The binder covered a largely helical surface of a bacterial metal-sensitive transcriptional regulator. Most of that surface lay toward the target's C terminus, where leucine, valine, isoleucine and methionine side chains were interspersed with polar ones, and a helix nearer the N terminus supplied the rest. All structures and binding outcomes described here came from computation, and none was measured.

Target sequence: MAAGRTATTARRSSVAGHHRHSHHSPEVKQALEKRLNRIEGQVRGVRGLIDKDTYCDDVLNQIASIQAALSGVATLLLENHVQTCVAERLQAGDSAVIPELMKTVNRLMK

Starting minibinder, 91 residues: SKQEHLDALDTILEEFKDDPEAFADLKRIVEMVKSGKASPQEVKAELDAANEKYKKNPRHKIEIKLMMAVVQQHFGPENVHFELHFDLNAN

Modelled complex:
């Protein structure tokens, strides 16, 4: 058995109706990546502020900005998921996607 | 099936229960669908208006788009179509 490849590689399968993967346009994927790159910089910035013993309230304001940015990423991702994967599953008669997605929304957006 | 679509709309509607104004707005629309008396275009107009009204609420945006997707499948995409485009420049 090819243990290294089977154990570590996730390869997308294109069998309709049987696989759970995302259908992002290149434009949406690029937008998500740009937002995540900005957030990485913001996190490194917070670490720098802590290293300088920056006033706690100022650091917490930056953390709040990061949380808002992550919420924006989640919203964009969920909206694309509804437009693509969810619509496909509904068309295929798989309405169980609705309660499934509501559980995810509830975890992310309390 | 058509009943599964109606059940899915009820599932989505329950998520608005903590926002009485939104709940009332979306319940009225779900009842329009269930009654069978409203045209697909009348339902589309009401959902488009709700989408605009609640566009600044990230949770409601997603829930309404999900309701739109179910309604589109319920009536058939040849009878009603929703634009589910993203604003890629939004923060």
């Amino acid at each position: 058995m090819a243990a290294g490849r089977t154990a570590t590689t996730a390869r997308r399968s294109s069998v309709a109706g049987h696989h759970r993967h995302s259908h992002h346009s290149p434009e949406v994927k690029q937008a998500l990546e740009k937002r995540l790159n900005r957030i990485e910089g913001q996190v490194r910035g917070v670490r720098g502020l802590i290293d300088k013993d920056t006033y706690c309230d100022d650091v917490l304001n930056q953390i709040a900005s990061i949380q808002a940015a992550l919420s924006g990423v989640a919203t964009l991702l969920l909206e694309n998921h509804v437009q693509t994967c969810v619509a496909e599953r509904l068309q295929a008669g798989d309405s169980a996607v609705i309660p499934e997605l509501m559980k995810t929304v509830n975890r992310l957006m309390k | 099936s058509k009943q599964e679509h109606l059940d899915a709309l009820d599932t989505i509607l329950e998520e608005f229960k903590d926002d009485p104004e939104a709940f009332a707005d979306l319940k009225r629309i779900v009842e329009m669908v269930k009654s069978g008396k409203a045209s697909p275009q009348e339902v589309k107009a009401e959902l488009d208006a709700a989408n605009e009204k609640y566009k600044k609420n990230p949770r409601h945006k997603i829930e309404i788009k999900l309701m739109m997707a179910v309604v589109q499948q319920h009536f058939g995409p040849e009878n009603v179509h929703f634009e589910l485009h993203f604003d890629l420049n939004a923060n």

Three parts of the starting binder met this surface. On helix 1, A8, T11 and I12 gathered around target I98, while E15 reached target M102 and N106. Helix 4 made contacts from R59 to Q73, with L66 set among target V82, V86, I98, L101 and M102. The binder's C-terminal loop added L84, F86 and L88, which lay against target V28, L76, E79, N80 and Q83. Each trial made one or two replacements in the best design so far, the incumbent, and was judged against it.

## Trial 1: F86I+L88P

F86I+L88P was predicted to leave binding about the same. The phenylalanine at binder position 86 had spanned target V28, L76, E79 and N80, whereas the smaller isoleucine kept E79 and N80 and picked up Q83. Proline at 88 gave up the leucine's contact with target V28, but its backbone hydrogen-bonded to target R35. On helix 4, binder I62 exchanged target M109 for E79. These gains and losses may have roughly cancelled, and the starting design remained the incumbent.

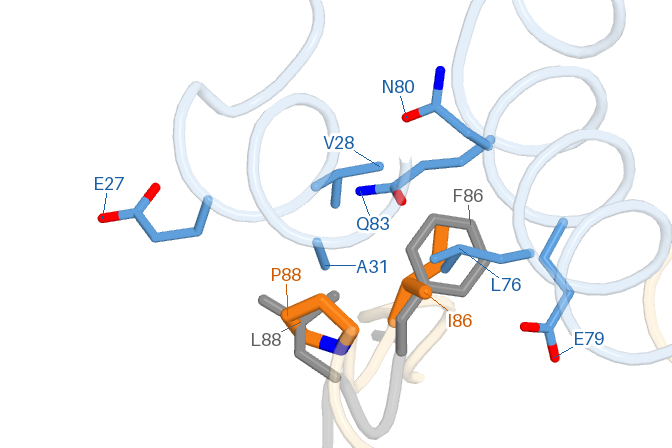
F86I+L88P, with old side chains in gray, new ones in orange and target residues, including V28, L76, E79, N80 and Q83, in blue. Only one of the repeated predictions is pictured each time, with dashes for its possible hydrogen bonds; the discussion ignores those that don't recur across predictions.

## Trial 2: A69L

A69L made no appreciable difference to predicted binding. The alanine, on binder helix 4, had only grazed target L90. Leucine reached target V82, A87 and L90, and binder L88 gained a contact with target A31. A larger aliphatic side chain seemed a reasonable match for this nonpolar patch, so the contacts did not explain the lack of benefit. The incumbent stayed as it was.

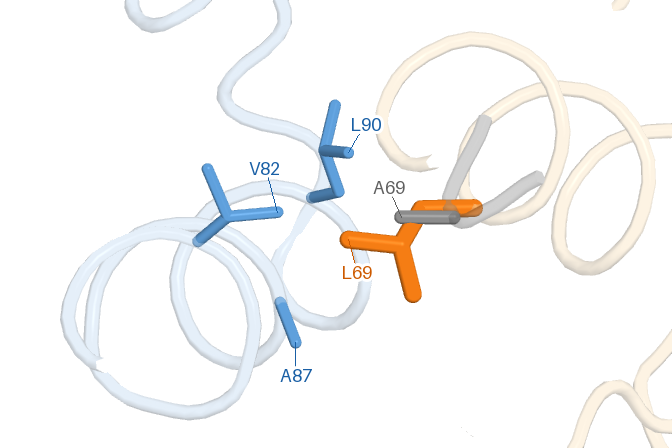
A69L beside target V82, A87 and L90.

## Trial 3: A8S+F86I

A8S+F86I was predicted to improve binding, and the pair was carried forward. Serine at binder position 8 lay against target I98, as alanine had. Isoleucine at 86 again lost target V28 and gained Q83, but this time it held on to L76 as well as E79 and N80. Binder L88 added target A31, and binder I62 again traded target M109 for E79.

With leucine still at 88, the loop may have accommodated the isoleucine better than it had in trial 1. The serine could also have contributed, however, and neither replacement was tested alone.

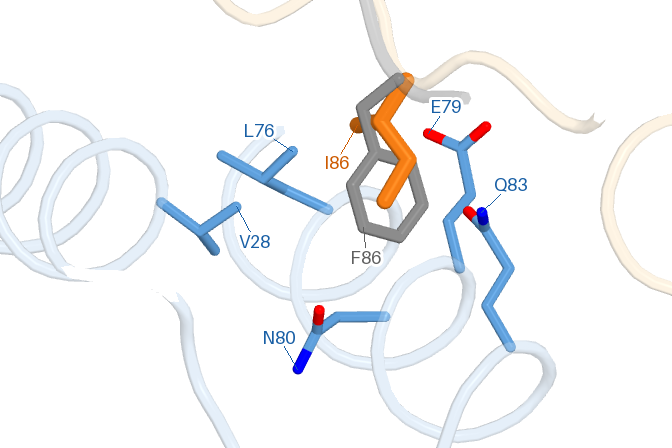
F86I among target V28, L76, E79, N80 and Q83.

## Trial 4: I62K+I86K

I62K+I86K was predicted to impair binding severely and was rejected. In the incumbent, binder I62 rested on target L78 and E79, and binder I86 on target L76, E79, N80 and Q83. The variant could not be placed reliably on the target, so there were no new contacts to interpret.

The nearby glutamate might have looked like a partner for either lysine. But each isoleucine also covered a target leucine, and putting charges into two such packed sites probably cost more in desolvation than a salt bridge could repay. How the damage divided between them was unknown.

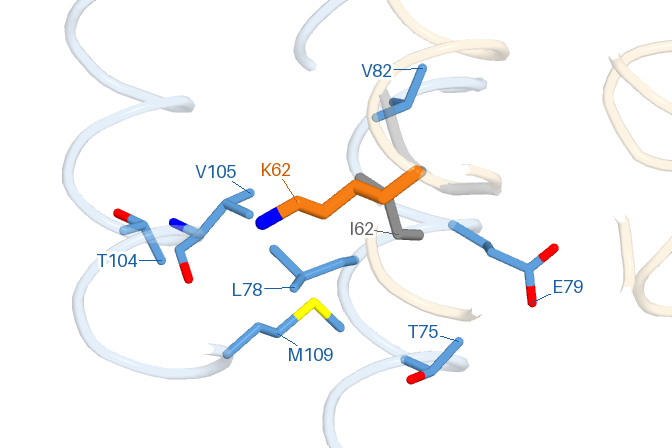
I62K, with the variant superposed on the earlier design's pose, near target T75, L78, E79, V82, V105 and M109.

## Trial 5: S8F+I62M

Predicted binding was impaired by S8F+I62M, and the incumbent stood. Both new side chains actually touched more of the target: phenylalanine at 8 added L90 and S95 to I98, and methionine at 62 added M109 to L78 and E79. Elsewhere, though, target E79 lost its packing against binder K61 and its salt bridge to binder K65. The new side chains may have shifted helix 4 enough to disturb those interactions, at a cost that their own longer reach did not cover.

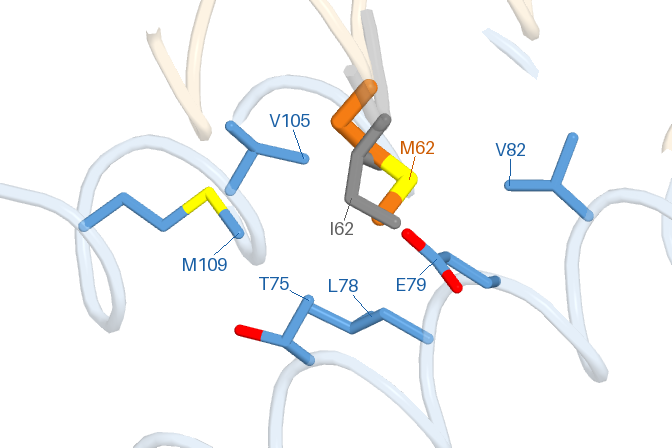
I62M with target L78, E79, M109 and their neighbours.

## Trial 6: E15V+V70W

With E15V+V70W, predicted binding was essentially unchanged, and neither replacement was kept. Valine at binder position 15 stayed against target M102 but could not make the glutamate's hydrogen bond to N106. Binder V70 had sat on target L90 and I98, which the much larger tryptophan merely brushed. Binder S8 also left target I98, and binder K61 and K65 lost their interactions with target E79.

The contacts did not explain why so many losses were tolerated. They also cautioned against blaming trial 5 on E79 alone, since the same interactions disappeared here with no net penalty.

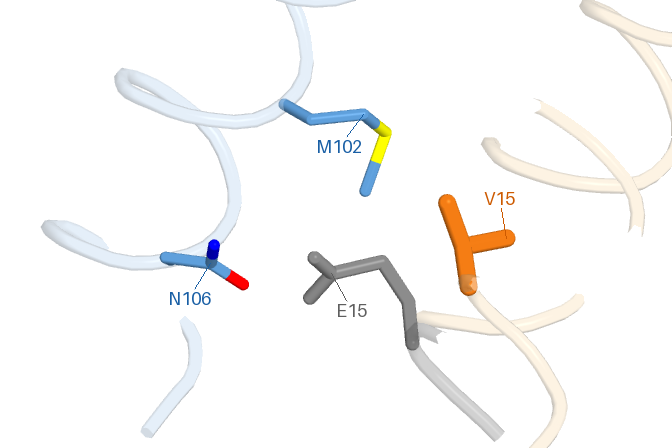
E15V next to target M102 and N106.

## Trial 7: L66Y

The single replacement L66Y was predicted to impair binding greatly, so it was dropped. In the incumbent, binder L66 sat in a hydrophobic cluster of target V82, I98, L101 and M102. Tyrosine kept most of these partners, exchanging I98 for V86. Along the same helix, binder R59 lost target V105 and binder K61 lost its packing on target E79, while binder I62 gained target T75 and M109.

The likeliest reading was that a rigid ring tipped with a hydroxyl was too bulky or too polar for this site, and forced helix 4 to seat differently.

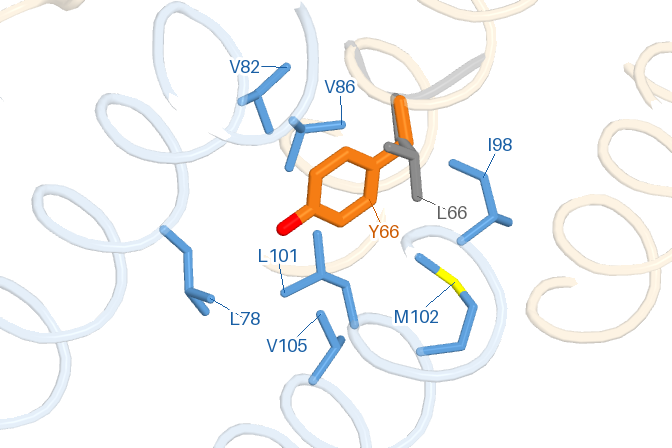
L66Y amid target V82, V86, I98, L101 and M102.

## Trial 8: I12Y+A90W

A large impairment of binding was predicted for I12Y+A90W, and the incumbent was retained. Binder I12 had leaned on target I98, and the backbone of binder A90 had hydrogen-bonded to target R35. No trustworthy arrangement of the complex emerged for the variant. Tyrosine may have crowded the meeting of helix 1 with I98, or tryptophan may have displaced the end of the loop, but the trial could not distinguish these possibilities.

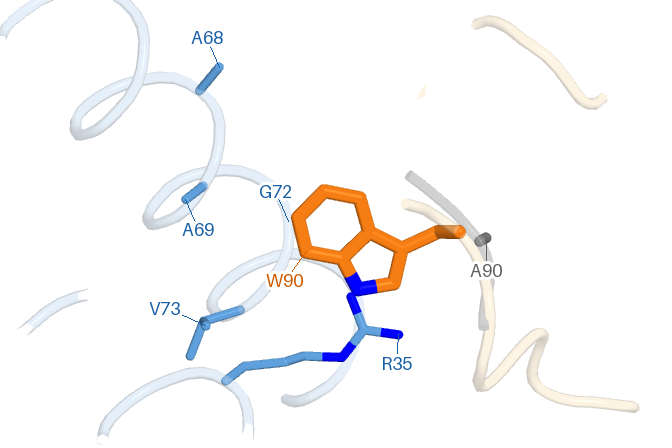
A90W near target R35, A68, A69, G72 and V73.

## Trial 9: I86M

I86M was predicted neither to improve nor to impair binding noticeably. Methionine at this binder loop position met the same target residues as isoleucine: L76, E79, N80 and Q83. The site apparently accepted a flexible, unbranched nonpolar side chain as readily as a branched one, perhaps because either could lie along the leucine and the carbon portions of its polar neighbours. Isoleucine stayed.

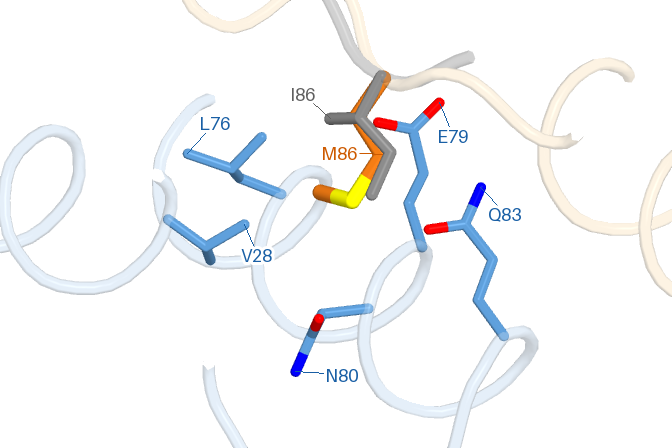
I86M against target L76, E79, N80 and Q83, with V28 also drawn.

## Trial 10: R59H+Q73N

R59H+Q73N was predicted to impair binding and was set aside. Binder R59 had laid its long side chain over target V105 and M109 and hydrogen-bonded to N106, whereas histidine retained only M109. Further along helix 4, binder Q73 had rested against target L90 and Q91. Asparagine, one methylene shorter, traded that packing for a hydrogen bond to the L90 backbone. Both replacements shortened a side chain, so lost reach was a plausible cause, although either could have dominated.

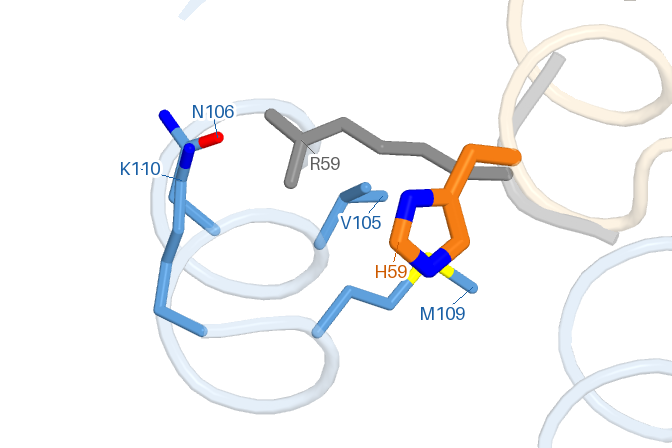
R59H alongside target V105, N106, M109 and K110.

## Trial 11: A69L

A69L, now made in the design carrying A8S+F86I, was predicted to improve binding and joined the incumbent. Where alanine had only skimmed target L90, leucine settled against target V82 and A87. Binder I62 gained target T75 and M109, and binder K65 formed a hydrogen bond to target Q83, although binder L88 lost target L76.

The same replacement had been neutral in trial 2, so its value appeared to depend on the background. Here it came with added contacts elsewhere on helix 4, suggesting that the helix as a whole fitted better.

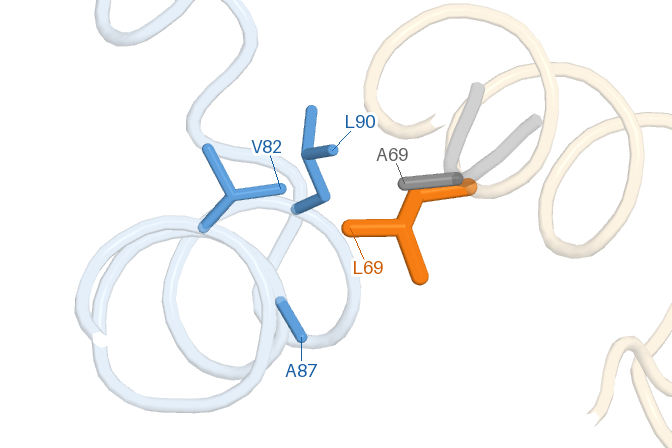
A69L facing target V82, A87 and L90.

## Trial 12: E15G

Predicted binding improved with E15G, which was carried forward. Glycine gave up the binder glutamate's hydrogen bond to target N106 and nearly all its contact with M102, while binder T11 gained target P99.

Removing the side chain may have let helix 1 settle differently, or spared the cost of partly burying a carboxylate. Valine had also removed the charge in trial 6, without a net gain, but V70W confounded that comparison. Both trials suggested that this hydrogen bond was dispensable.

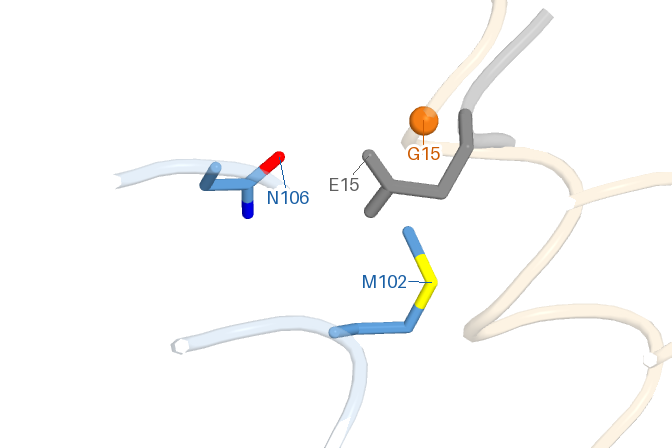
E15G opposite target M102 and N106.

## Trial 13: K65W+L66A

K65W+L66A was predicted to improve binding, and the variant became the incumbent. Binder K65 had made a salt bridge to target E79 and a hydrogen bond to Q83, and tryptophan replaced these with packing against E79 and V82. Binder L66 had been in contact with target V82 and L101, while alanine only just reached them and I98. Binder T11 lost target P99, and binder L84 lost its packing on target Q83.

In effect, bulk moved one position along the helix. The indole may have covered V82 while alanine relieved crowding next door, which would fit the poor showing of tyrosine at 66. Neither replacement was isolated, so the gain belonged to the pair.

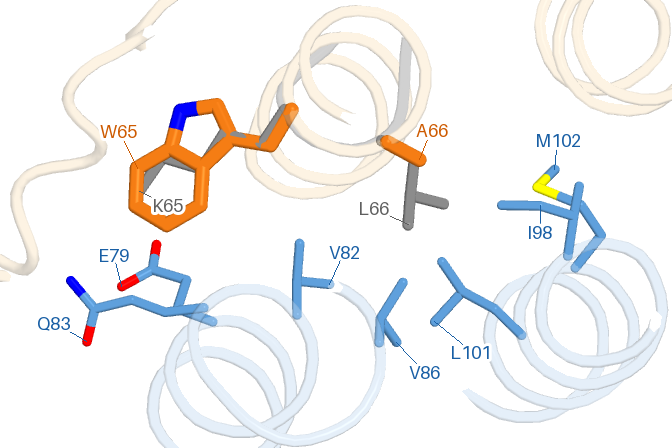
K65W+L66A with target E79, V82, Q83, I98, L101 and nearby residues.

## Trial 14: H85S

H85S left predicted binding about where it was and was not adopted. The binder's histidine had no consistent partner on the target, and serine made only a glancing contact with Q83. Although it sat next to I86 in the loop, this position seemed to contribute little to the interface.

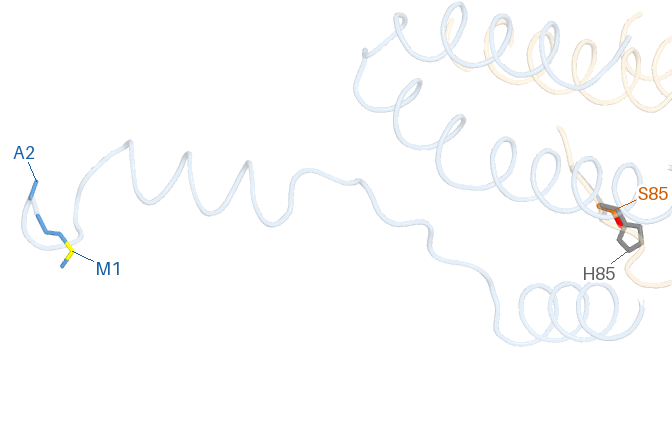
H85S, with target M1 and A2 drawn.

## Trial 15: E4K+H5Y

No real change in binding was predicted for E4K+H5Y, and the incumbent held. Binder E4 had been at the limit of contact with target G93 and S95. Lysine lay against both and hydrogen-bonded to the G93 backbone. At position 5, histidine's faint contact with target S95 gave way to tyrosine's equally faint ones with L90 and G93, and binder T11 regained target P99. The new interactions lay at the rim, where competition from water may have limited their worth.

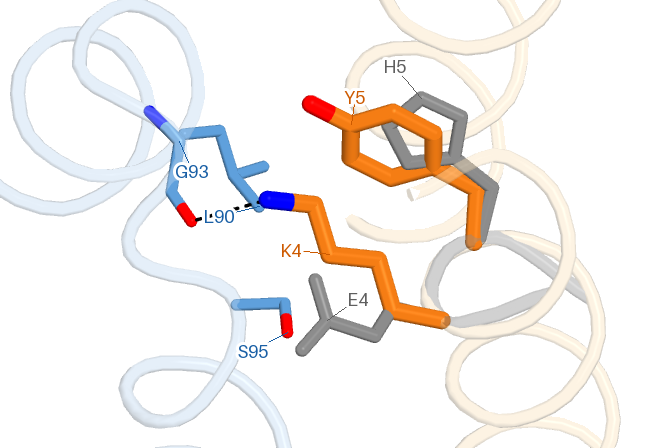
E4K+H5Y by target L90, G93 and S95.

## Trial 16: A90M+N91T

A90M+N91T was predicted to be neutral for binding, and the pair was not kept. Methionine at binder position 90 preserved the backbone hydrogen bond to target R35, an interaction that needs no particular side chain. Binder N91 had lightly touched target R35 and G72, and threonine brushed only R35. Position 90 could apparently take more bulk than alanine, though that did not settle whether tryptophan had been tolerable in trial 8.

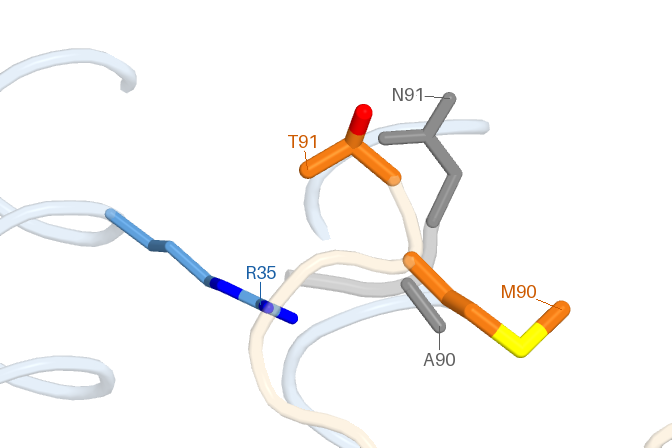
A90M+N91T next to target R35.

## The final design and what the predictions favored

The best design was the incumbent from trial 13, carrying A8S+E15G+K65W+L66A+A69L+F86I. It was predicted to bind far better than the start, and its interface was modelled with confidence.

Final sequence: SKQEHLDSLDTILEGFKDDPEAFADLKRIVEMVKSGKASPQEVKAELDAANEKYKKNPRHKIEIWAMMLVVQQHFGPENVHFELHIDLNAN

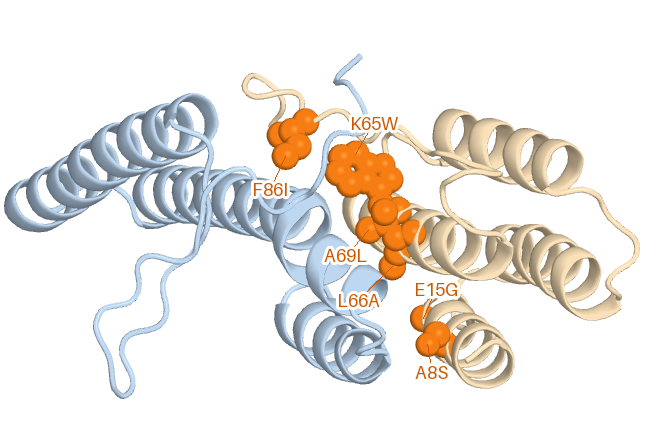
The whole final complex, with the target in pale blue, the binder in pale orange and side chains that differ from the start as orange spheres.

The predictions favored a binder whose helix 4 laid mostly nonpolar side chains along the target: I62 on target L78, E79 and M109, L69 on target V82 and A87, and V70 on target L90 and I98. Tryptophan at 65, over target E79 and V82, was favored in combination with alanine at 66. Long polar side chains flanked this stretch, with R59 reaching target V105, N106 and M109, and Q73 reaching target L90 and Q91. Binder K61 supplied a salt bridge to target E79.

On helix 1, the favored arrangement kept the modestly sized S8, T11 and I12 around target I98, with glycine at 15. In the loop, isoleucine or methionine suited position 86, while the backbone at 88 and 90 held target R35. The replacements tried at binder positions 4, 5, 85 and 91 mattered little.

The clearest thing to avoid was tyrosine at 66. The predictions also disfavored, as pairs, lysines at 62 and 86, large aromatics at 12 and 90, phenylalanine at 8 with methionine at 62, and shorter side chains at 59 and 73.